A binder at this site on a bacterial Panacea domain-containing protein had to suit several kinds of chemistry at once. The target offered a helix rich in small side chains, flanked by loops bearing hydroxyl groups, aromatic rings and charges of both signs. Polar groups covered by a binder lose their water and generally need new partners, while nonpolar surfaces need a close fit.

Target sequence: MKALATNLCNNILVRGKEENISITPMKLQKLMYFVCRDYVQATGESPIAEPFEVWKYGPVLPSVYGEFRTFGSKPITEFAKDAMGCARKVSESKNPILSQVIDIVWAKYKRYTGSALSAMTHERGSGWYSAYMSGREKITLEDMENDKTGK

Starting minibinder, 65 residues: MSQLERLAEYVRELEAAGLITPADARRVEQQLWRIAAKERRNGSYTEADLERADRLLRRAMRLFQ

Backbone model:
Amino acid sequence: MKALATNLCNNILVRGKEENISITPMKLQKLMYFVCRDYVQATGESPIAEPFEVWKYGPVLPSVYGEFRTFGSKPITEFAKDAMGCARKVSESKNPILSQVIDIVWAKYKRYTGSALSAMTHERGSGWYSAYMSGREKITLEDMENDKTGK
Amino acid sequence: MSQLERLAEYVRELEAAGLITPADARRVEQQLWRIAAKERRNGSYTEADLERADRLLRRAMRLFQ
């Protein structure tokens, strides 16, 4: 079952809040990318329906961009909210593989800056690079399966 | 490859692609150079040092405006 990107991003933002580690919009997008990429590599499918797009500084989920664009380059201080003003997360107890992937990605990258993560998503061999060099606007499951960045 | 090395390479990539100006690239590079010198002198640098360089780069990139 596929989750909303804006709910999944809250699972990451919760970890930042719990550990008092700042997350900017750019950092969030890249952490989301690595979570989705590693989930695809573990399961063969994306945890979210929305594809990452090929933007000039790396992969971006437009829904998540829209949610947090007002923060600009500053740390995010609010969870994503639905139309009723409620912050929701993906149930990690009902998806233990996703929970494990989030934990591993968070542990590995939580102290990276957003720009350093952006640089990683730009590297030759990344899913973004493959899509960009092929002239595509969206990053595919195959792009993520073949992405060995940081491994 | 360290975060410092990744940022240095990225600054050059972005400048070459026209995504940041040469002036901004030089300013970020100067900050990265100061961090590298601190590492050589003291054996380490802090997350705060790196965050300062990152803030300059983010402003140069006009991130998520």

The binder met the target through its first and third helices and two loop segments. Each trial altered the best design so far, called the reference. All structures, and all judgments of whether binding rose, fell or held, came from computation rather than measurement.

## Trial 1: position 63

Tyrosine was put in place of Leu63, a residue in the binder's C-terminal loop that lay against the target's Met26 and Tyr57. The resulting complex was predicted to be tighter than that of the starting design, and the variant became the reference. Tyr63 only grazed the target's Lys56, and the binder's Phe64 lost contact with Met26, so the contacts did not explain the gain.

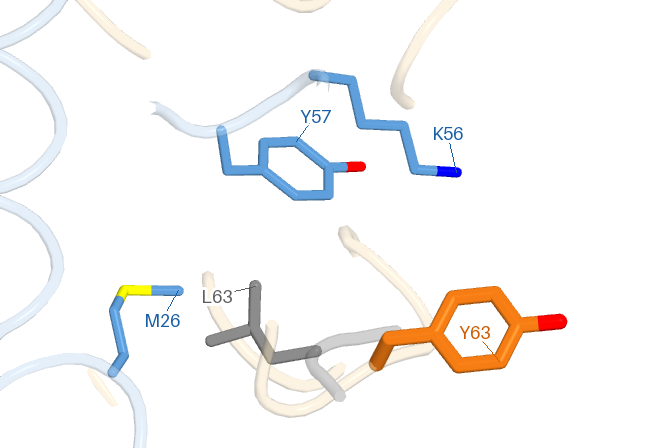
Tyrosine in place of Leu63 near the target's Met26, Lys56 and Tyr57, with the old side chain gray, the new one orange and target residues blue. In every panel, a dashed line is a polar contact in that particular model; the description keeps to bonds found in a majority of the models.

## Trial 2: position 10

Serine went in place of Tyr10, which projected from the first helix, hydrogen-bonded to the target's Ser118 and packed against Ser118, Ala119 and His122. Predicted binding was sharply reduced. The binder took a different pose, with Ser10 against the target's Thr70. Serine has a hydroxyl too, but probably lacked the reach and surface of the ring.

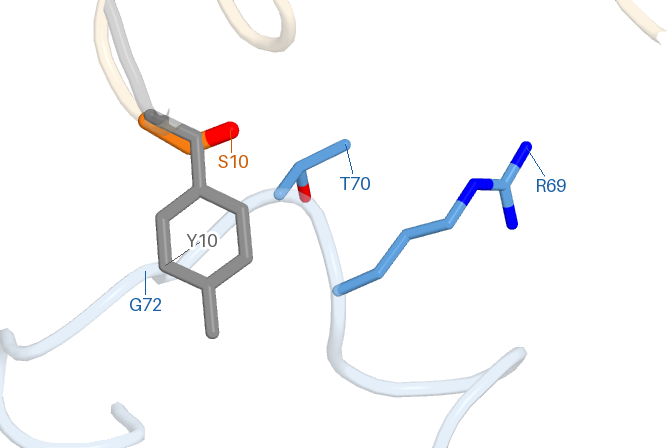
Serine in place of Tyr10, with the old binder laid onto the new pose near the target's Arg69, Thr70 and Gly72.

## Trial 3: position 3

Arginine was tried in place of Gln3, a first-helix residue that hydrogen-bonded to the target backbone at Arg111 and Thr113 and rested against Tyr112 and Ala116. Modelled binding went down steeply, and no reliable pose emerged. An amide can both donate and accept hydrogen bonds, and the longer, positively charged arginine, which only donates, may have been unable to fit the same backbone groups.

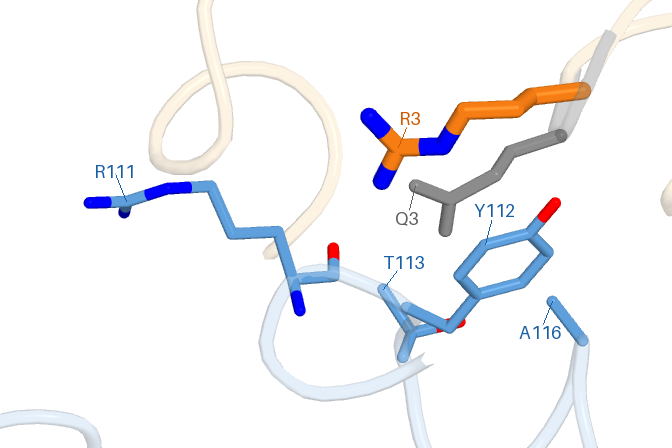
Arginine in place of Gln3, laid onto the earlier pose beside the target's Arg111, Tyr112, Thr113 and Ala116.

## Trial 4: positions 9 and 55

Alanines went in place of Glu9 in the first helix and Arg55 in the third, neither of which touched the target consistently. In the model, the pair appeared to leave the binder better at binding, and both were carried into the new reference. Neither alanine made a steady contact. Alanine favors helices and may have steadied the fold, but the contacts offered no explanation and neither substitution could be credited alone.

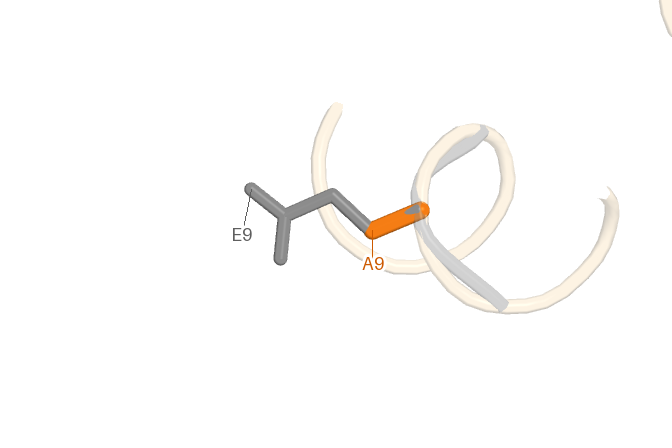
Alanine in place of Glu9, with no target residue close enough to be drawn.

## Trial 5: positions 10 and 47

Alanine in place of Tyr10 was combined with tryptophan in place of Glu47. Tyr10 had lain along the target's Ser118, Ala119 and His122, while Glu47, in the third helix, had formed a salt bridge with the target's Arg111. Binding would probably be severely compromised by this pair. The variant could not be placed on the target with confidence. Loss of the ring, loss of the charge pair or the bulk of tryptophan could each have contributed.

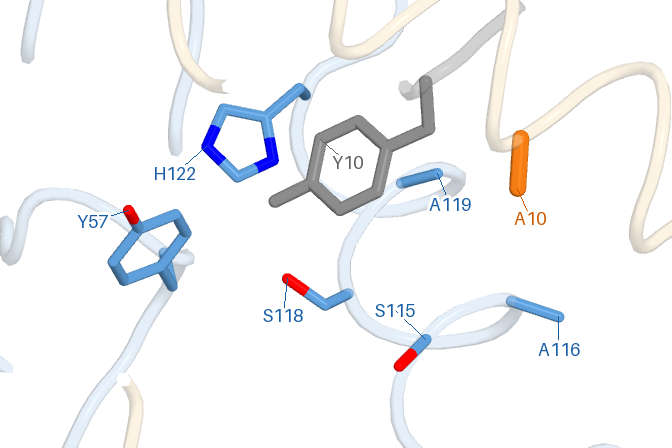
Alanine in place of Tyr10, with target residues including Ser118, Ala119 and His122.

## Trial 6: position 63

Leucine was put back in place of Tyr63, which in the current reference leaned on the target's Pro25 and Met26. The complex was predicted to be looser, so tyrosine stayed. Leu63 had no steady target contact, although the binder's Glu13 gained packing against the target's His122. The ring's contacts may have helped in this reference, but they had been absent when tyrosine first came in, which left that explanation uncertain.

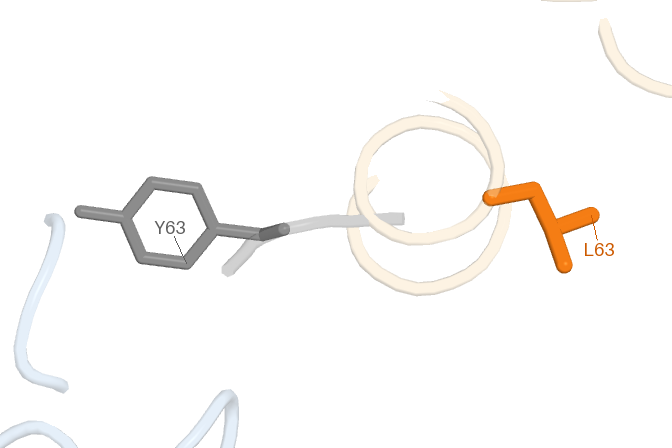
Leucine in place of Tyr63, with the old binder laid onto the new pose and no target residue near enough to draw.

## Trial 7: position 54

Asparagine went in place of Asp54, a third-helix residue that packed against and hydrogen-bonded to the target's Thr113 and Ser115, including the backbone of Ser115. Expected binding was greatly reduced, and the model found no dependable pose. Because the two side chains are nearly the same size, the likely cause was chemical. A carboxylate accepts hydrogen bonds through both oxygens and suits the exposed backbone NH groups at the start of a helix, whereas asparagine gives up the charge and one acceptor.

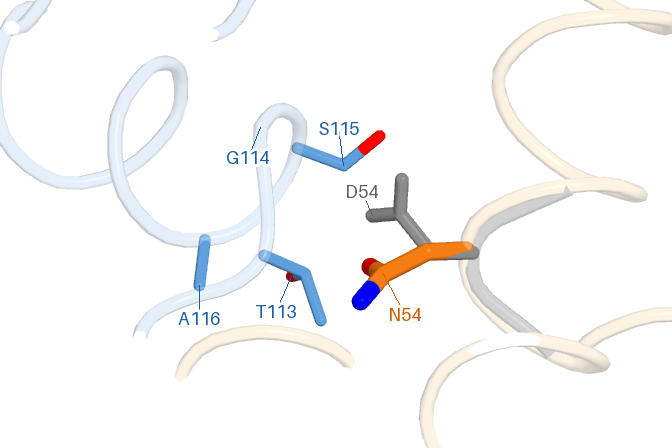
Asparagine in place of Asp54, laid onto the earlier pose beside the target's Thr113, Gly114, Ser115 and Ala116.

## Trial 8: position 58

Glutamate was tried in place of Arg58, a third-helix residue that touched the target's Ser73 and hydrogen-bonded to its backbone. Predicted binding went up, and this variant became the reference. Glu58 hydrogen-bonded to the target's Thr24 and packed against Thr24 and Met26, while the binder's Asp54 lost its packing on the target's Ser115 but kept its hydrogen bonds. An acceptor for the threonine hydroxyl seemed to serve better than a donor reaching toward Ser73.

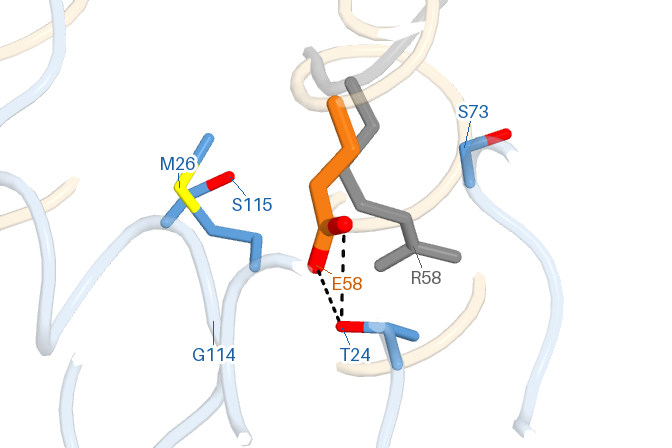
Glutamate in place of Arg58, with target residues including Thr24, Met26 and Ser73.

## Trial 9: position 10

Asparagine went in place of Tyr10, the ring that covered the target's Ser118, Ala119 and His122. In the model, this appeared to leave the binder far worse at binding. Asn10 hydrogen-bonded to the target backbone at Ser115, and the binder's Glu58 and Phe64 picked up contacts with the target's Gly114 and Lys56, respectively. However, the binder's Gln3 and Arg6 lost packing, and Arg6 lost its salt bridge to the target's Glu123. The ring probably helped seat the whole first helix, which a small polar group could not do.

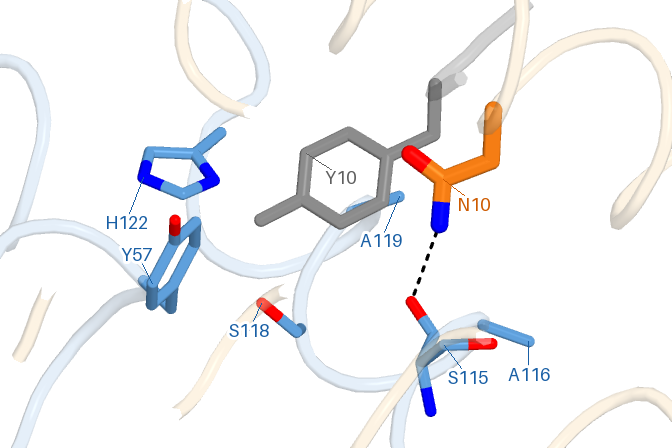
Asparagine in place of Tyr10, with target residues including Ser115, Ser118, Ala119 and His122.

## Trial 10: positions 6 and 64

Methionine in place of Arg6 was paired with leucine in place of Phe64. Arg6, in the first helix, lay across the target's Ala116, Ala119 and Met120 and formed a salt bridge with Glu123, while Phe64, in the C-terminal loop, only brushed the target's Tyr65. With these substitutions, binding would probably be compromised. Met6 kept the packing without the salt bridge, and the backbone of Leu64 hydrogen-bonded to the target's Lys56. The missing charge pair was a plausible cause, though it was not tested alone.

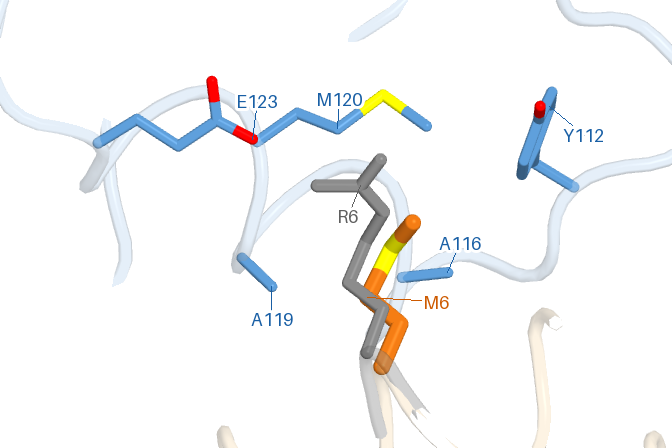
Methionine in place of Arg6, with target residues including Ala116, Ala119, Met120 and Glu123.

## Trial 11: positions 55 and 64

Arginine went in place of Ala55 and isoleucine in place of Phe64. The old residues had only skimmed the target, at Ser73 and Tyr65 respectively. The predicted complex was about as tight as the reference's, and neither substitution was kept. Arg55 grazed the target's Ser73, Lys74 and Pro75, while Ile64 packed against Lys56 and hydrogen-bonded to it through its own backbone. Either these peripheral contacts mattered little or their effects cancelled.

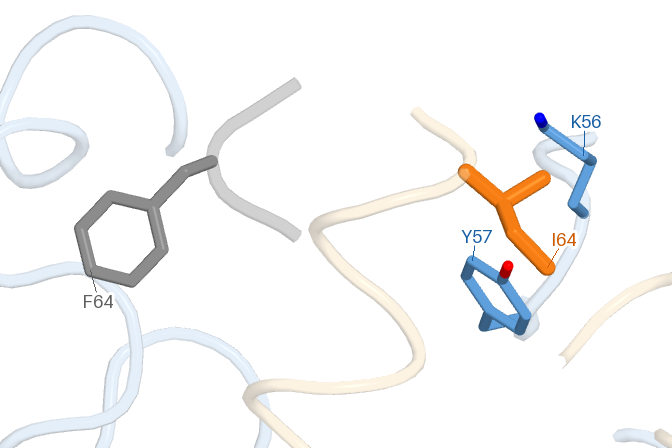
Isoleucine in place of Phe64, with the old binder laid onto the new pose near the target's Lys56 and Tyr57.

## Trial 12: position 63

Leucine was tried again in place of Tyr63, which had no steady target contact in the reference carrying Glu58. Predicted binding was essentially unchanged, and tyrosine remained. Leu63 was likewise without a steady partner, and the binder's Glu58 gained a hydrogen bond to the target backbone at Gly114. The contrast with trial 6 suggested that the value of this tyrosine depended on the rest of the design.

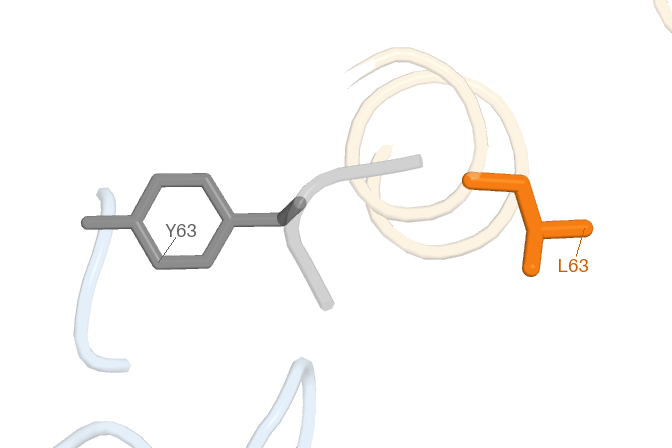
Leucine in place of Tyr63, with the old binder laid onto the new pose and no target residue within drawing range.

## Trial 13: position 54

Proline went in place of Asp54, the carboxylate hydrogen-bonded to the target's Thr113 and Ser115. Computed binding went down heavily, and no trustworthy pose was found. Proline cannot make those side-chain bonds and may also have distorted the third helix. Since the much gentler asparagine had fared similarly, losing the carboxylate was probably enough.

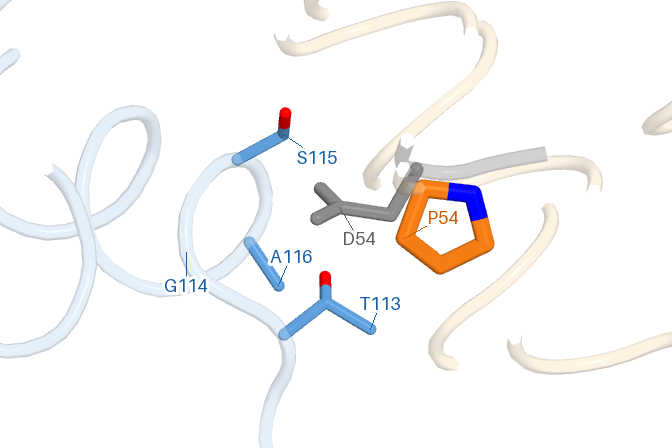
Proline in place of Asp54, laid onto the earlier pose beside the target's Thr113, Gly114, Ser115 and Ala116.

## Trial 14: positions 6 and 63

Aspartate in place of Arg6 came with leucine in place of Tyr63. Arg6 had crossed the target's Ala116, Ala119 and Met120 to pair with Glu123, while Tyr63 had no steady partner. In the model, the binder appeared much worse at binding. Neither new residue held a target contact. Leucine alone had made little difference in this same reference, which pointed to the aspartate. It was probably too short to pack, and its charge would be unwelcome near Glu123.

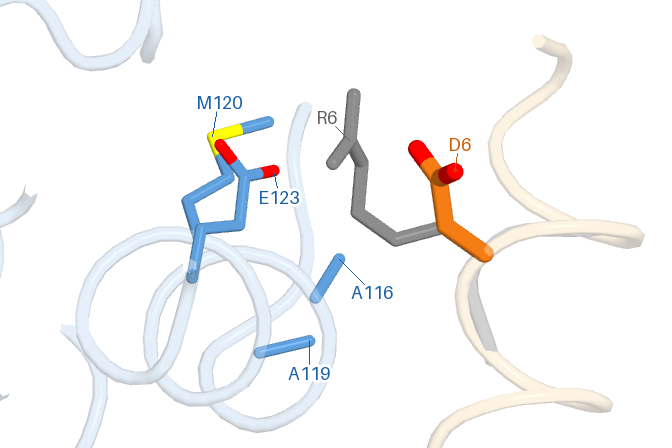
Aspartate in place of Arg6, with the target's Ala116, Ala119, Met120 and Glu123.

## Trial 15: position 63

Tryptophan went in place of Tyr63, which still lacked a consistent contact with the target. Binding would probably be left about where it was, and the reference stood. Trp63 nevertheless packed against the target's Pro25, Met26, Gln29, Tyr57 and Val60, and the binder's Phe64 reached the target's Arg69. The contacts did not explain the absence of a gain, though pinning down a mobile tail may have cost as much as the packing returned.

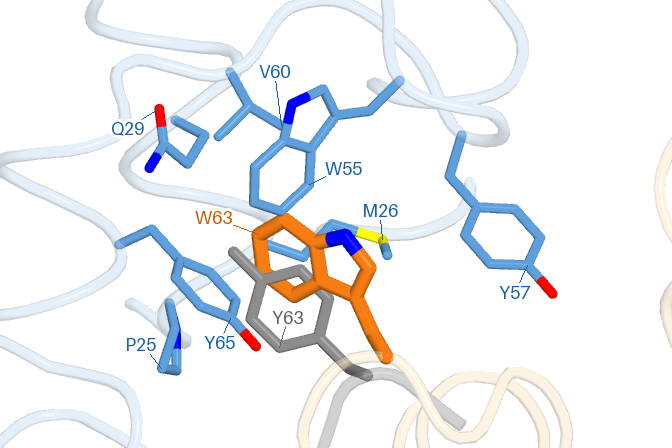
Tryptophan in place of Tyr63, with target residues including Pro25, Met26, Gln29, Tyr57 and Val60.

## Trial 16: positions 10 and 19

Isoleucine in place of Tyr10 was combined with glutamate in place of Leu19. Tyr10 had contacted the target's Ser118, Ala119 and His122. Leu19, in the loop after the first helix, had packed against the target's Lys56 and Tyr57, with its own backbone hydrogen-bonded to Tyr57. The complex was predicted to be far looser than with the reference.

Ile10 touched the target's Ala116 and Ala119 but not Ser118 or His122. Glu19 kept the backbone bond and formed a salt bridge with Lys56, but no longer packed on Tyr57. The binder's third helix gained contacts while its Gln3 and Arg6 lost some. This resembled the loosening of the first helix with Asn10, although Glu19 may have shared the blame.

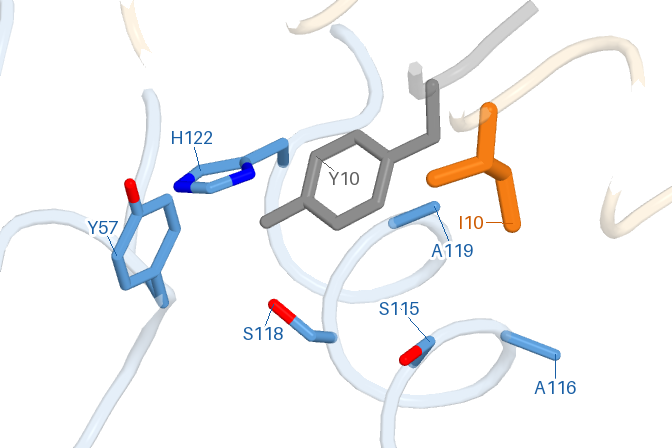
Isoleucine in place of Tyr10, with target residues including Ala116, Ser118, Ala119 and His122.

## Trial 17: position 58

Alanine went in place of Glu58, which hydrogen-bonded to the target's Thr24 and rested on Thr24 and Met26. Modelled binding was reduced. Ala58 touched only the target's Ser73, and the binder's Asp54 lost its hydrogen bond to the target's Thr113. This suggested that glutamate contributed useful contacts of its own, beyond simply displacing arginine.

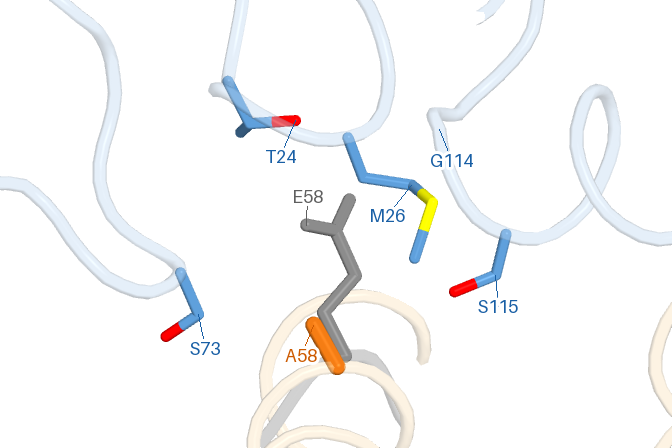
Alanine in place of Glu58, with target residues including Thr24, Met26 and Ser73.

## Trial 18: position 3

Leucine was tried in place of Gln3, whose amide bonded to the target backbone at Arg111 and Thr113. Predicted binding went down, though less steeply than it had with arginine. Leu3 only brushed the target's Ala116. The binder's Arg6 lost its packing on that alanine, and its Asp54 lost the hydrogen bond to Thr113. Both replacements at this position suggested a need for a well-fitted polar group, which neither a nonpolar nor a longer charged side chain supplied.

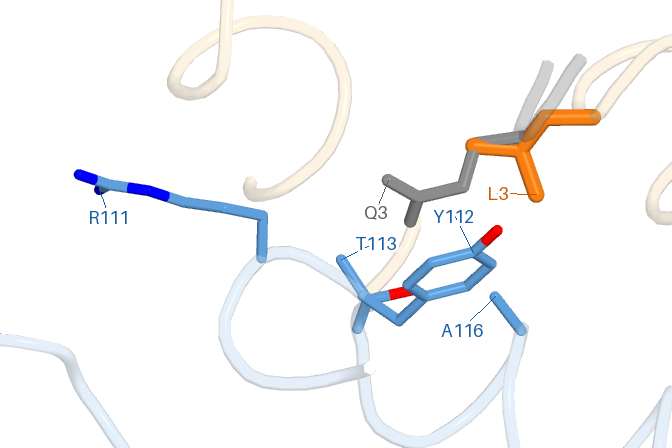
Leucine in place of Gln3, with the target's Arg111, Tyr112, Thr113 and Ala116.

## Trial 19: position 63

Phenylalanine went in place of Tyr63, removing the hydroxyl from a ring with no steady target contact. In the model, the binder appeared no better or worse at binding, and tyrosine was retained. Phe63 found no regular partner either, consistent with this position's tolerance of leucine and tryptophan in the same reference.

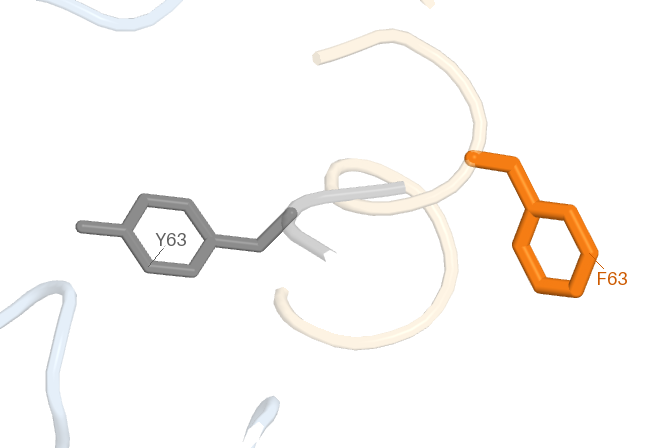
Phenylalanine in place of Tyr63, with the old binder laid onto the new pose and no target residue close enough to show.

## The resulting design

The best design was the reference from trial 8, with alanines in place of Glu9 and Arg55, glutamate in place of Arg58 and tyrosine in place of Leu63. It was predicted to bind far better than the starting design, and its interface was modelled with confidence.

Final sequence: MSQLERLAAYVRELEAAGLITPADARRVEQQLWRIAAKERRNGSYTEADLERADALLERAMRYFQ

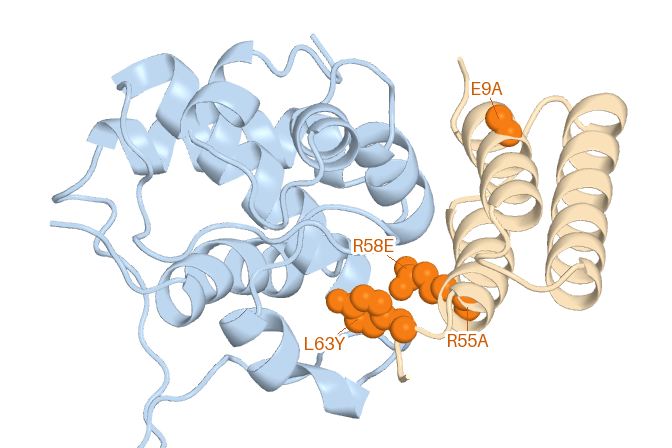
The whole final complex, with the target pale blue, the binder pale orange and side chains that differ from the start shown as orange spheres.

## What the predictions favored

On the binder's first helix, the predictions favored an amide at position 3 for the target's Arg111 and Thr113 backbone, a long positive side chain at 6 to cross Ala116, Ala119 and Met120 toward Glu123, and tyrosine at 10 against Ser118, Ala119 and His122. On the third helix, they favored aspartate at 54 for the target's Thr113 and Ser115, and glutamate at 58 for its Thr24 and Met26.

The binder's Leu7, Leu14, Leu19, Leu57 and Met61 supplied nonpolar packing, largely around the target's Tyr57 and Ser115, while its Glu13 and Glu47 paired with the target's His122 and Arg111. None of these was varied alone, so their individual importance remained unknown. Binder position 63 became tolerant once Glu58 was present, and positions 9, 55 and 64 lay outside the steady interface.

The predictions argued against smaller, nonaromatic residues at binder position 10, arginine or leucine at 3, a negative charge at 6, and loss of the carboxylate at 54 or 58. New contacts elsewhere did not make up for disturbing these positions, and extra bulk in the tail brought no further predicted gain.